Scientist: The target is an ANTAR domain-containing protein, or possibly just one domain of it.

Its sequence: MTPAEGTMISKPRSGPDEPHATAAEPDRIVELEEEIGQLKEAVTSHAVVDQAIGVLVALGRVTPDQGWAVLREVSQHTNIKLRCVAEMILIWGHSGDDLPPDVRATLEDTLDRCGPTQLPGAPPVPPAD

The starting design, an 81-residue minibinder: SPKREFSSWEDAFDWGYAEMTSSPEKFRRFLELALKSSYGNLMAAALEVAYQRGGKEGLRELLKNPEFRRRFLEIVERVNQ

The two are predicted to dock like this:
């Protein structure tokens, strides 16, 4: 028996109004909407972390595995949730500004320990524009 | 543009860059296909930031990673389908 069948992700909610989702009783519809909401939040959090890893790969010249390790270490050292660190890195990647000083210091120190794994001459992490 | 065999990575990159930047519609399609690729959000973000911060040279530096090279060409080919 598979656990996934018990979550009933068989029918995603379509739009804010559900004119066709009348196959289930009201309690089941609410149950499914809660599961969909939980899945969307989990997917959104994973997507943000993956995006931040992409920023680190592009700007920090690290591998995807190293980018993940950098995010985790920064989160652990600063005691800031991983998703929040990832969001800060996304903003920093696009604008080059607004990292809190402790996050920036930890990020820079962690990237220095990983070092560039790319070809010599990889560009440094760009400063704020 | 028709597909072609390339004698070097640099030729393939120059072709692919020219294809995906030939119009805003192709560039948007390229990013959408990158989002659907195996690395999904990671790939799309890396490509977008590399281009935003470094243009063609930024992309060239990112694509020194062989895994990203292969995926880049695959995505460019799909843009033309």

Where does the binder sit?

Colleague: On a mostly helical site: the target's stretch from A47 to L59, the loop residue R61, and P64, G93 and H94. The binder meets it mainly through helix 3, with help from E61 and L62 in helix 4 and F68 in helix 5. All the structures and binding outcomes here come from a prediction model, not from laboratory tests.

Scientist: Say I'm deciding whether to order A50M. Does it bind better or worse than the starting design?

Colleague: Worse; predicted binding drops. Binder A50, in helix 3, only grazes target A58, and with methionine there the complex cannot be placed reliably. There may be too little room for a long side chain, so we keep the starting design as the current lead.

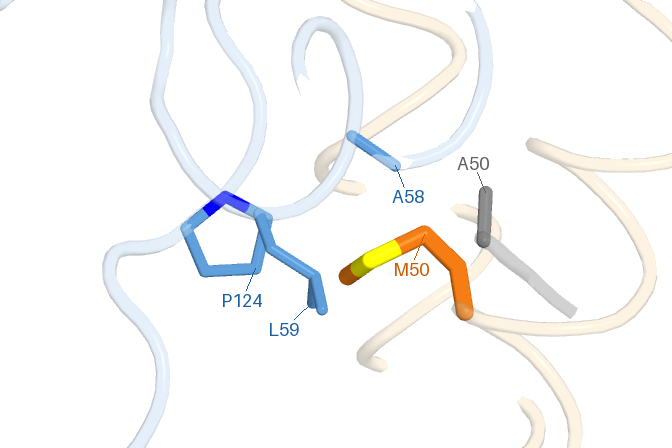
A50M near target A58 and L59, with the old side chain gray, the new one orange and target residues blue. Throughout, dashed lines are the polar contacts of just the one model drawn; the description keeps to bonds found in a majority of the models.

Scientist: Gain, loss or no change from N41R?

Colleague: A large predicted loss. Binder N41, early in helix 3, rests against target A47 and Q51. Arginine is much longer and positively charged, but this variant has no dependable binding geometry, so I can't say which property matters.

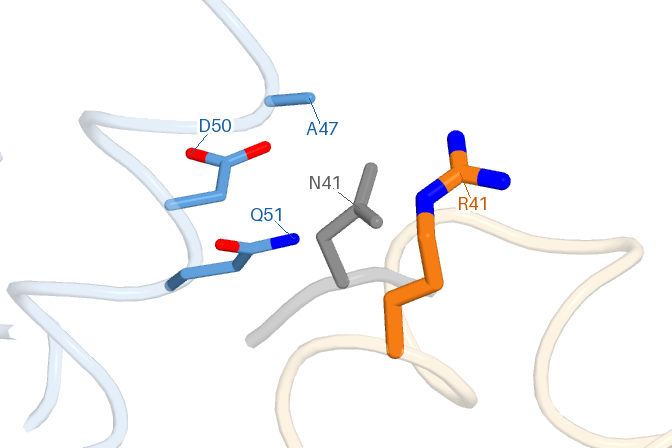
N41R overlaid on the earlier pose, near target A47, D50 and Q51.

Scientist: I'm curious whether L42A/K64R leaves the target bound more firmly.

Colleague: No, less firmly, by prediction. Binder L42 nestles among target D50, I53, G54 and P64, while binder K64 in helix 4 has no lasting contact. The variant's placement is uncertain. Alanine would remove much of that hydrophobic packing, though the two mutations aren't separated.

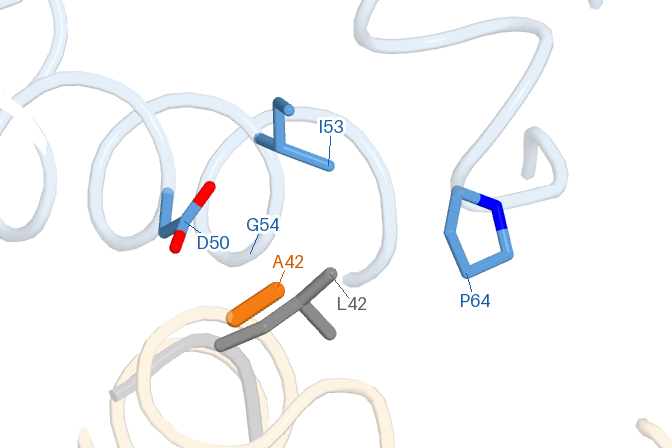
L42A near target D50, I53, G54 and P64.

Scientist: Can N41Y/A46M out-bind the current lead?

Colleague: No, it is predicted to fall short, and no clear arrangement emerges. Binder A46 lies against target G54, and glycine's lack of a side chain lets helices approach closely. Methionine could wedge them apart, or tyrosine could fit poorly beside target Q51.

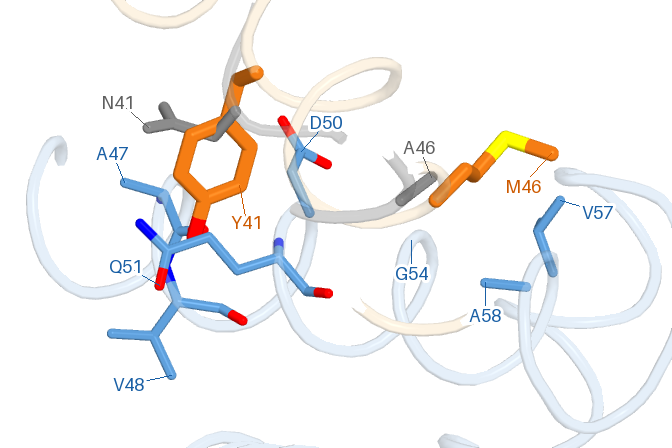
N41Y/A46M overlaid on the earlier pose, near target A47, Q51 and G54.

Scientist: Would N41T/A46M be a better or worse one to order?

Colleague: Far worse in the prediction, again without a trustworthy pose. Threonine is about the size of the asparagine that touched target A47 and Q51, so bulk at binder position 41 is an unlikely cause. Methionine facing target G54 is the shared suspect, but it isn't tested alone.

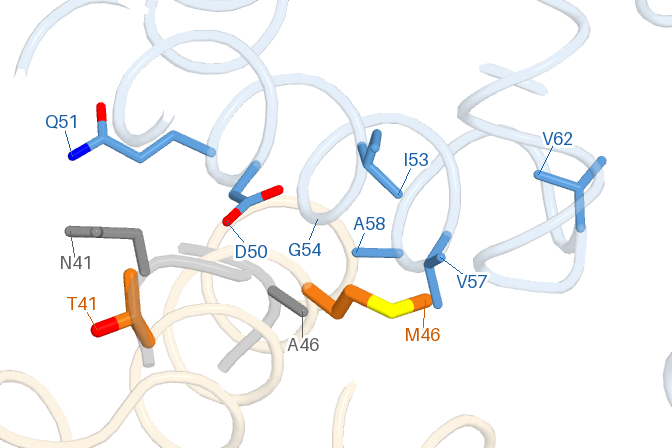
N41T/A46M overlaid on the earlier pose, near target Q51, G54 and V57.

Scientist: Is V49F a gain, a loss or no change?

Colleague: A large computed loss. Binder V49, in helix 3, fits against target L59 and H94, and with phenylalanine the model finds no convincing fit. Both residues are hydrophobic, so the ring probably outgrows the space.

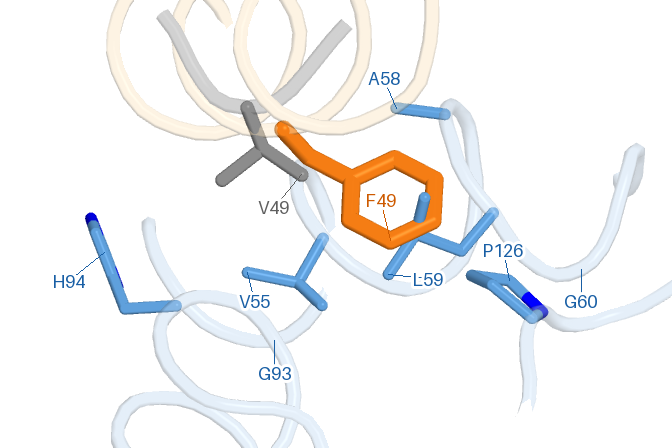
V49F overlaid on the earlier pose, near target A58, L59 and H94.

Scientist: Does E61D hold the target more firmly?

Colleague: No, about as firmly, the model says. Binder E61 forms a salt bridge with target R61, and the shorter aspartate keeps it while also lying against that arginine. The pose shifts: binder P24 reaches target E31, binder F27 reaches target L32 and I36, and binder N41 leaves target Q51. Either acid seems to serve, and E61 stays.

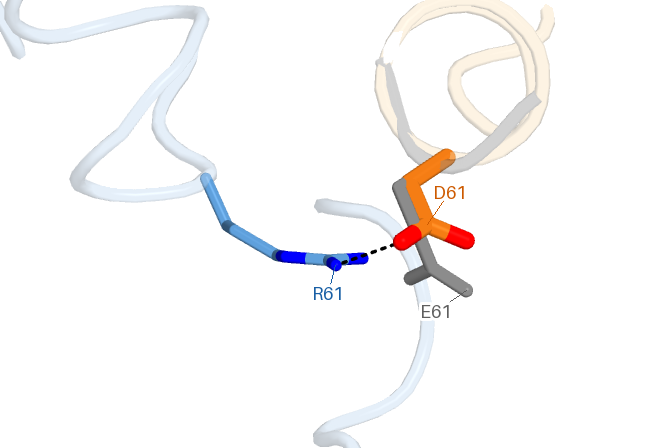
E61D near target R61, with the old binder overlaid on the new pose.

Scientist: Can L42I out-bind the current lead?

Colleague: Yes, it is predicted to, and it becomes the current lead. Isoleucine keeps leucine's contacts with target D50, I53 and P64 but gives up G54. As the pose shifts, binder Y39 meets target P64 and binder L62 meets target V57, while binder Q52 loses its hydrogen bond to the backbone of target H94. Branching nearer the backbone may let the same hydrophobic bulk settle better.

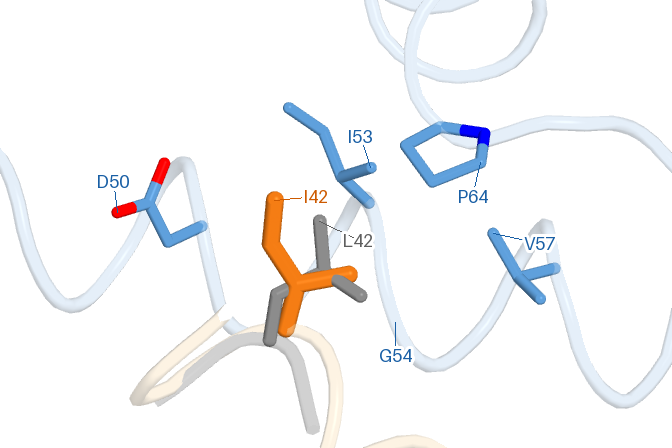
L42I near target D50, I53, G54 and P64.

Scientist: If I order E48Y on that background, should I expect better or worse binding?

Colleague: Much worse, as modelled. Binder E48, in helix 3, just brushes target H94, and the tyrosine variant has no well-defined position. So light a contact doesn't explain so large a drop; the lost charge or the added ring could be responsible.

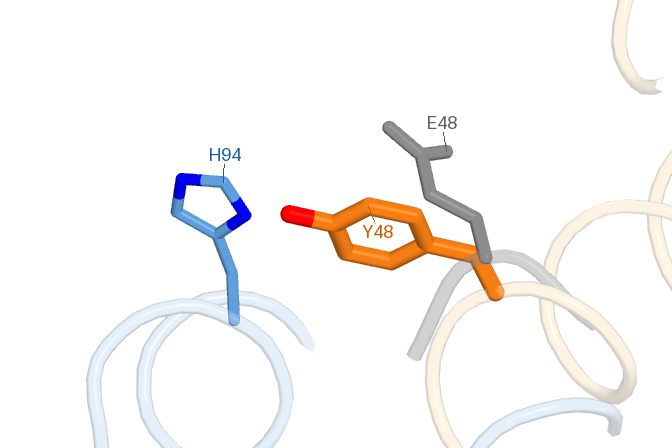
E48Y near target H94.

Scientist: Gain, loss or no change from A46R/R53Y?

Colleague: A large predicted loss, with the docking unresolved. Binder A46 now touches target G54 and V57, where arginine would likely be cramped. Binder R53, in helix 3, leans on target L59 and hydrogen-bonds to the backbone of target W92 and G93, which tyrosine would struggle to reproduce. Either mutation could be to blame.

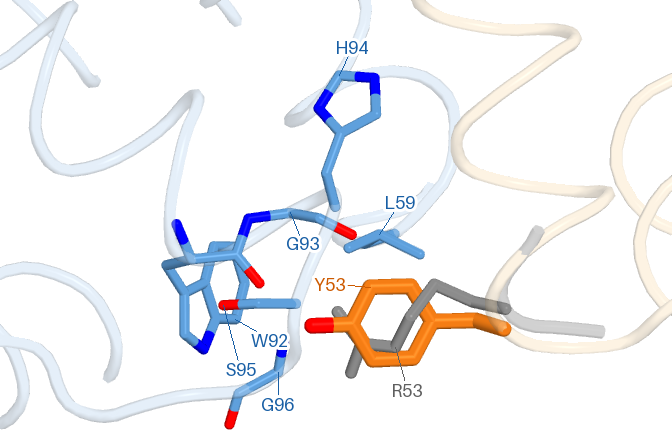
R53Y overlaid on the earlier pose, near target L59, W92 and G93.

Scientist: I wonder whether A46T/V49I gives a firmer hold.

Colleague: No, the predicted hold is far weaker, and no reliable complex forms. Binder A46 faces target G54 and V57, and binder V49 sits among target A58, L59 and H94. Each grows only a little, which suggests that at least one of these spots is already snug.

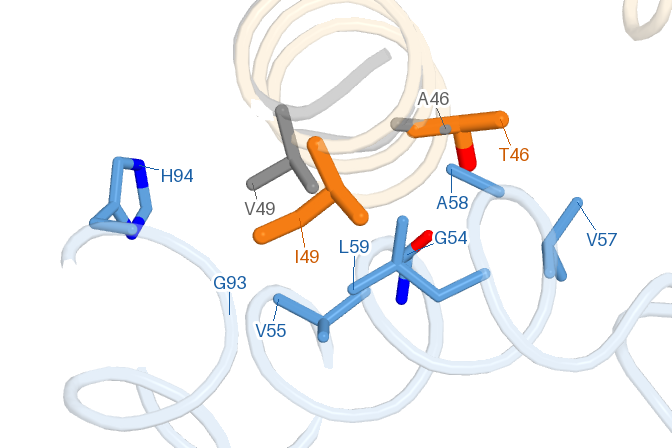
A46T/V49I overlaid on the earlier pose, near target G54, A58, L59 and H94.

Scientist: Can A50D/L62Q beat the current lead?

Colleague: No, it falls far short in the prediction, with its placement in doubt. Binder A50 skims target A58, and binder L62 covers target V57 and A58. Both mutations bring polar groups to a nonpolar patch, where shedding water would probably be costly.

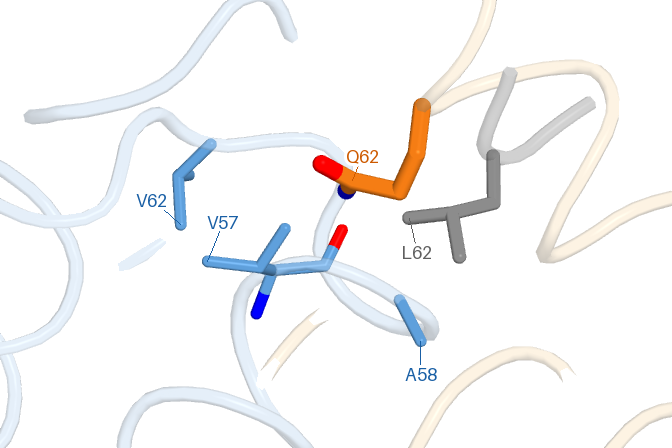
L62Q overlaid on the earlier pose, near target V57 and A58.

Scientist: Suppose I order I42V/E48Q. Better or worse?

Colleague: Worse; computed binding drops. The pose shifts, yet binder V42 still touches target D50, I53 and P64, and binder Q48 sits closer against target H94 than glutamate did. Those contacts don't explain the drop. Valine may fill the space less well, or the acid's charge may matter.

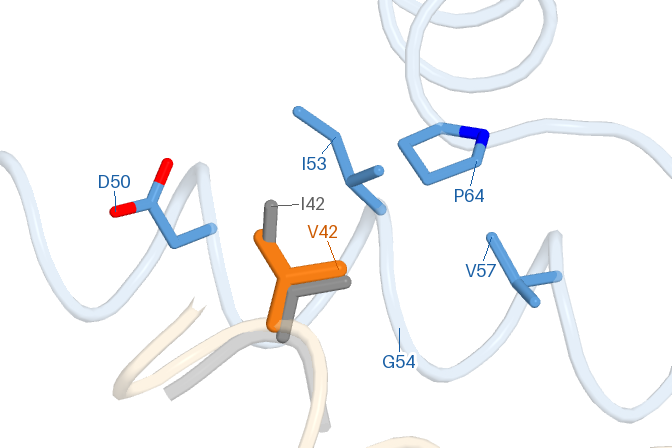
I42V near target D50, I53 and P64.

Scientist: Does A50L/R53E bring a gain, a loss or no change?

Colleague: A large loss is predicted, and the binder's position is unclear. Leucine adds bulk where binder A50 barely reaches target A58. Glutamate cannot donate the hydrogen bonds that binder R53 makes to the backbone of target W92 and G93. Both are plausible causes.

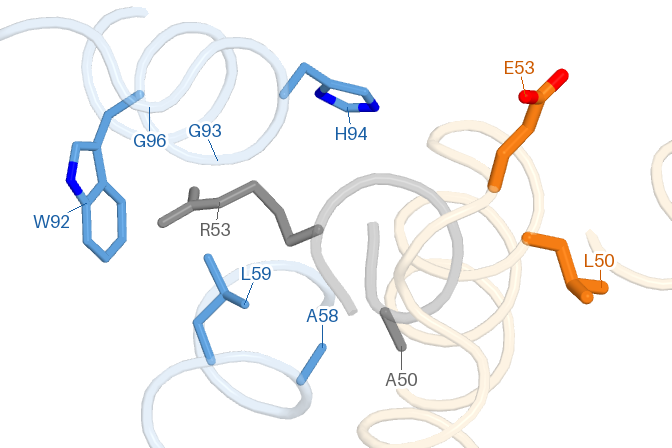
A50L/R53E overlaid on the earlier pose, near target A58, L59, W92 and G93.

Scientist: Does I42Y leave the target bound more firmly?

Colleague: No, far less firmly, according to the model, which cannot settle on a pose. Binder I42 fits among target D50, I53 and P64, and a broad ring with a hydroxyl probably suits that spot less well than a compact aliphatic group.

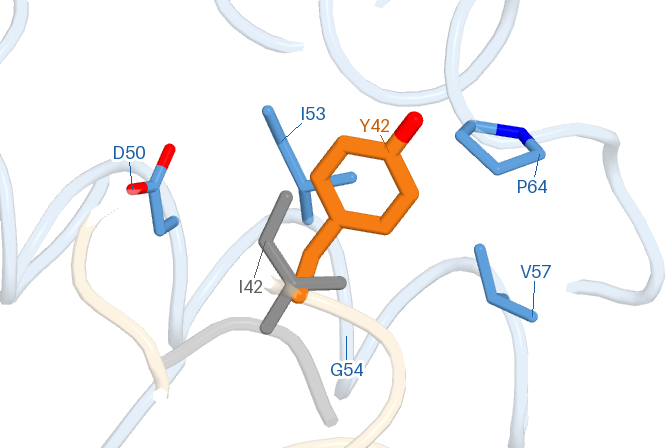
I42Y near target D50, I53 and P64.

Scientist: Can I42Y/Q52I out-bind the current lead?

Colleague: No, it is predicted to fall short. In a shifted pose, binder Y42 does touch target D50, I53 and P64, so tyrosine can be accommodated. Binder I52, in helix 3, grazes target H94 just as glutamine did. The drop is smaller than with I42Y alone, suggesting that Q52I helps here, though its contacts don't show how.

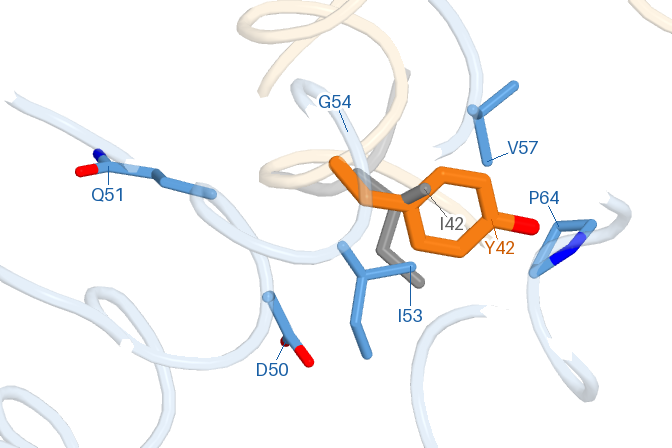
I42Y near target D50, Q51, I53 and P64.

Scientist: How about ordering I42A/A46G: better or worse?

Colleague: Worse, by prediction. Binder A42 keeps target I53 but loses D50 and P64. Binder G46 only skims target G54 and A58, where alanine sat against G54 and V57. Elsewhere, binder R28 gains a salt bridge to target E35, and binder Y39 and N65 hydrogen-bond to target D65 and the V62 backbone, respectively. Apparently these don't make up for thinner central packing, and glycine may also loosen the helix.

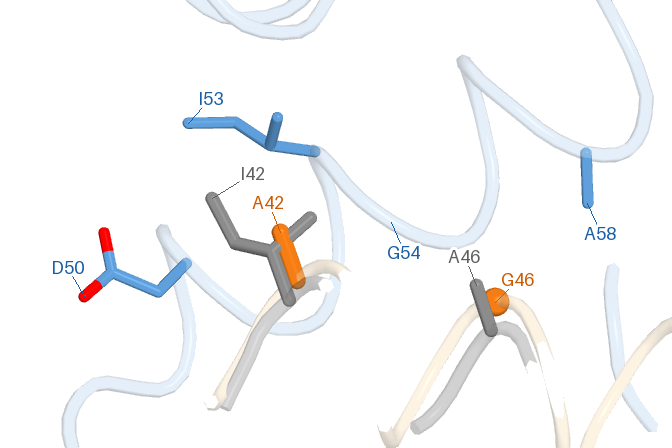
I42A/A46G near target D50, I53, G54 and A58, with the old binder overlaid on the new pose.

Scientist: Gain, loss or no change from L35K?

Colleague: A large predicted gain, so L35K joins L42I in the current lead. Binder position 35, in helix 2, has no persistent target contact as leucine or lysine, so contacts don't explain this. The pose does shift, and lysine may act indirectly, through the binder's own fold or its charge.

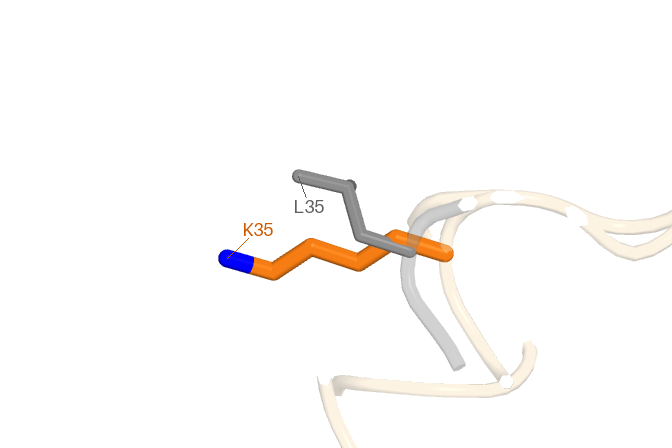
L35K, with no target residue close enough to draw.

Scientist: I'm curious whether S38P/Q52I makes the hold firmer.

Colleague: Yes, firmer in the prediction, and both mutations are carried forward. Binder I52 now lies against target H94, which glutamine only brushed, and binder E48 gains a hydrogen bond to that histidine. Binder position 38, in a loop, stays clear of the target, though proline may stiffen the approach to helix 3. This trial can't divide the credit.

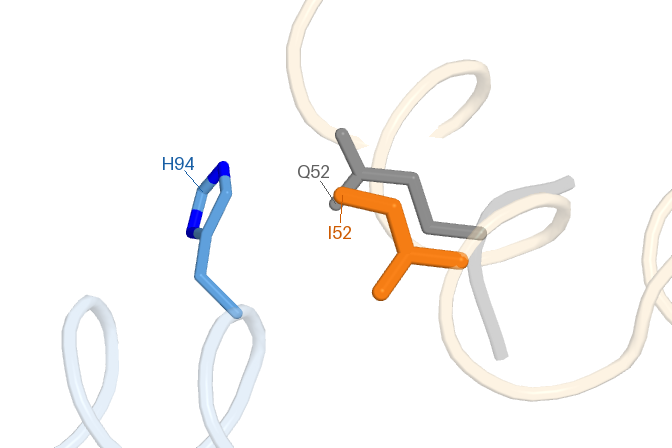
Q52I near target H94.

Scientist: Which design is best overall?

Colleague: The one carrying L35K/S38P/L42I/Q52I. It is predicted to bind far better than the start, with a confidently modelled interface.

Its sequence: SPKREFSSWEDAFDWGYAEMTSSPEKFRRFLELAKKSPYGNIMAAALEVAYIRGGKEGLRELLKNPEFRRRFLEIVERVNQ

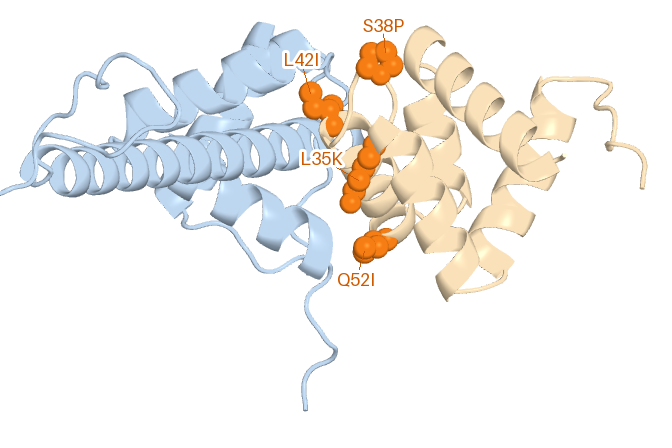
The whole final complex, with the target pale blue, the binder pale orange and side chains that differ from the start as orange spheres.

Scientist: So what does this target want from a binder?

Colleague: The predictions favor a closely fitted helix 3. That means isoleucine at binder position 42 against target D50, I53 and P64, alanines at 45 and 46 against target Q51 and G54, and valine at 49 among target V55, A58, L59, G93 and H94. Binder N41 touches target Q51, E48 and I52 engage target H94, and R53 hydrogen-bonds to the backbone of target W92.

Around that core, an acid at binder position 61 pairs with target R61, and the aromatic binder residues Y39 and F68 cover target P64, with F68 also reaching V57. Away from the interface, the predictions favor lysine at binder position 35, and proline at 38 in company with I52.

They disfavor arginine at binder position 41, tyrosine at 42 or 48, and added bulk at 49 or 50. On the weaker evidence of paired mutations, they also argue against shrinking 42, resizing 46, replacing R53 or making 62 polar.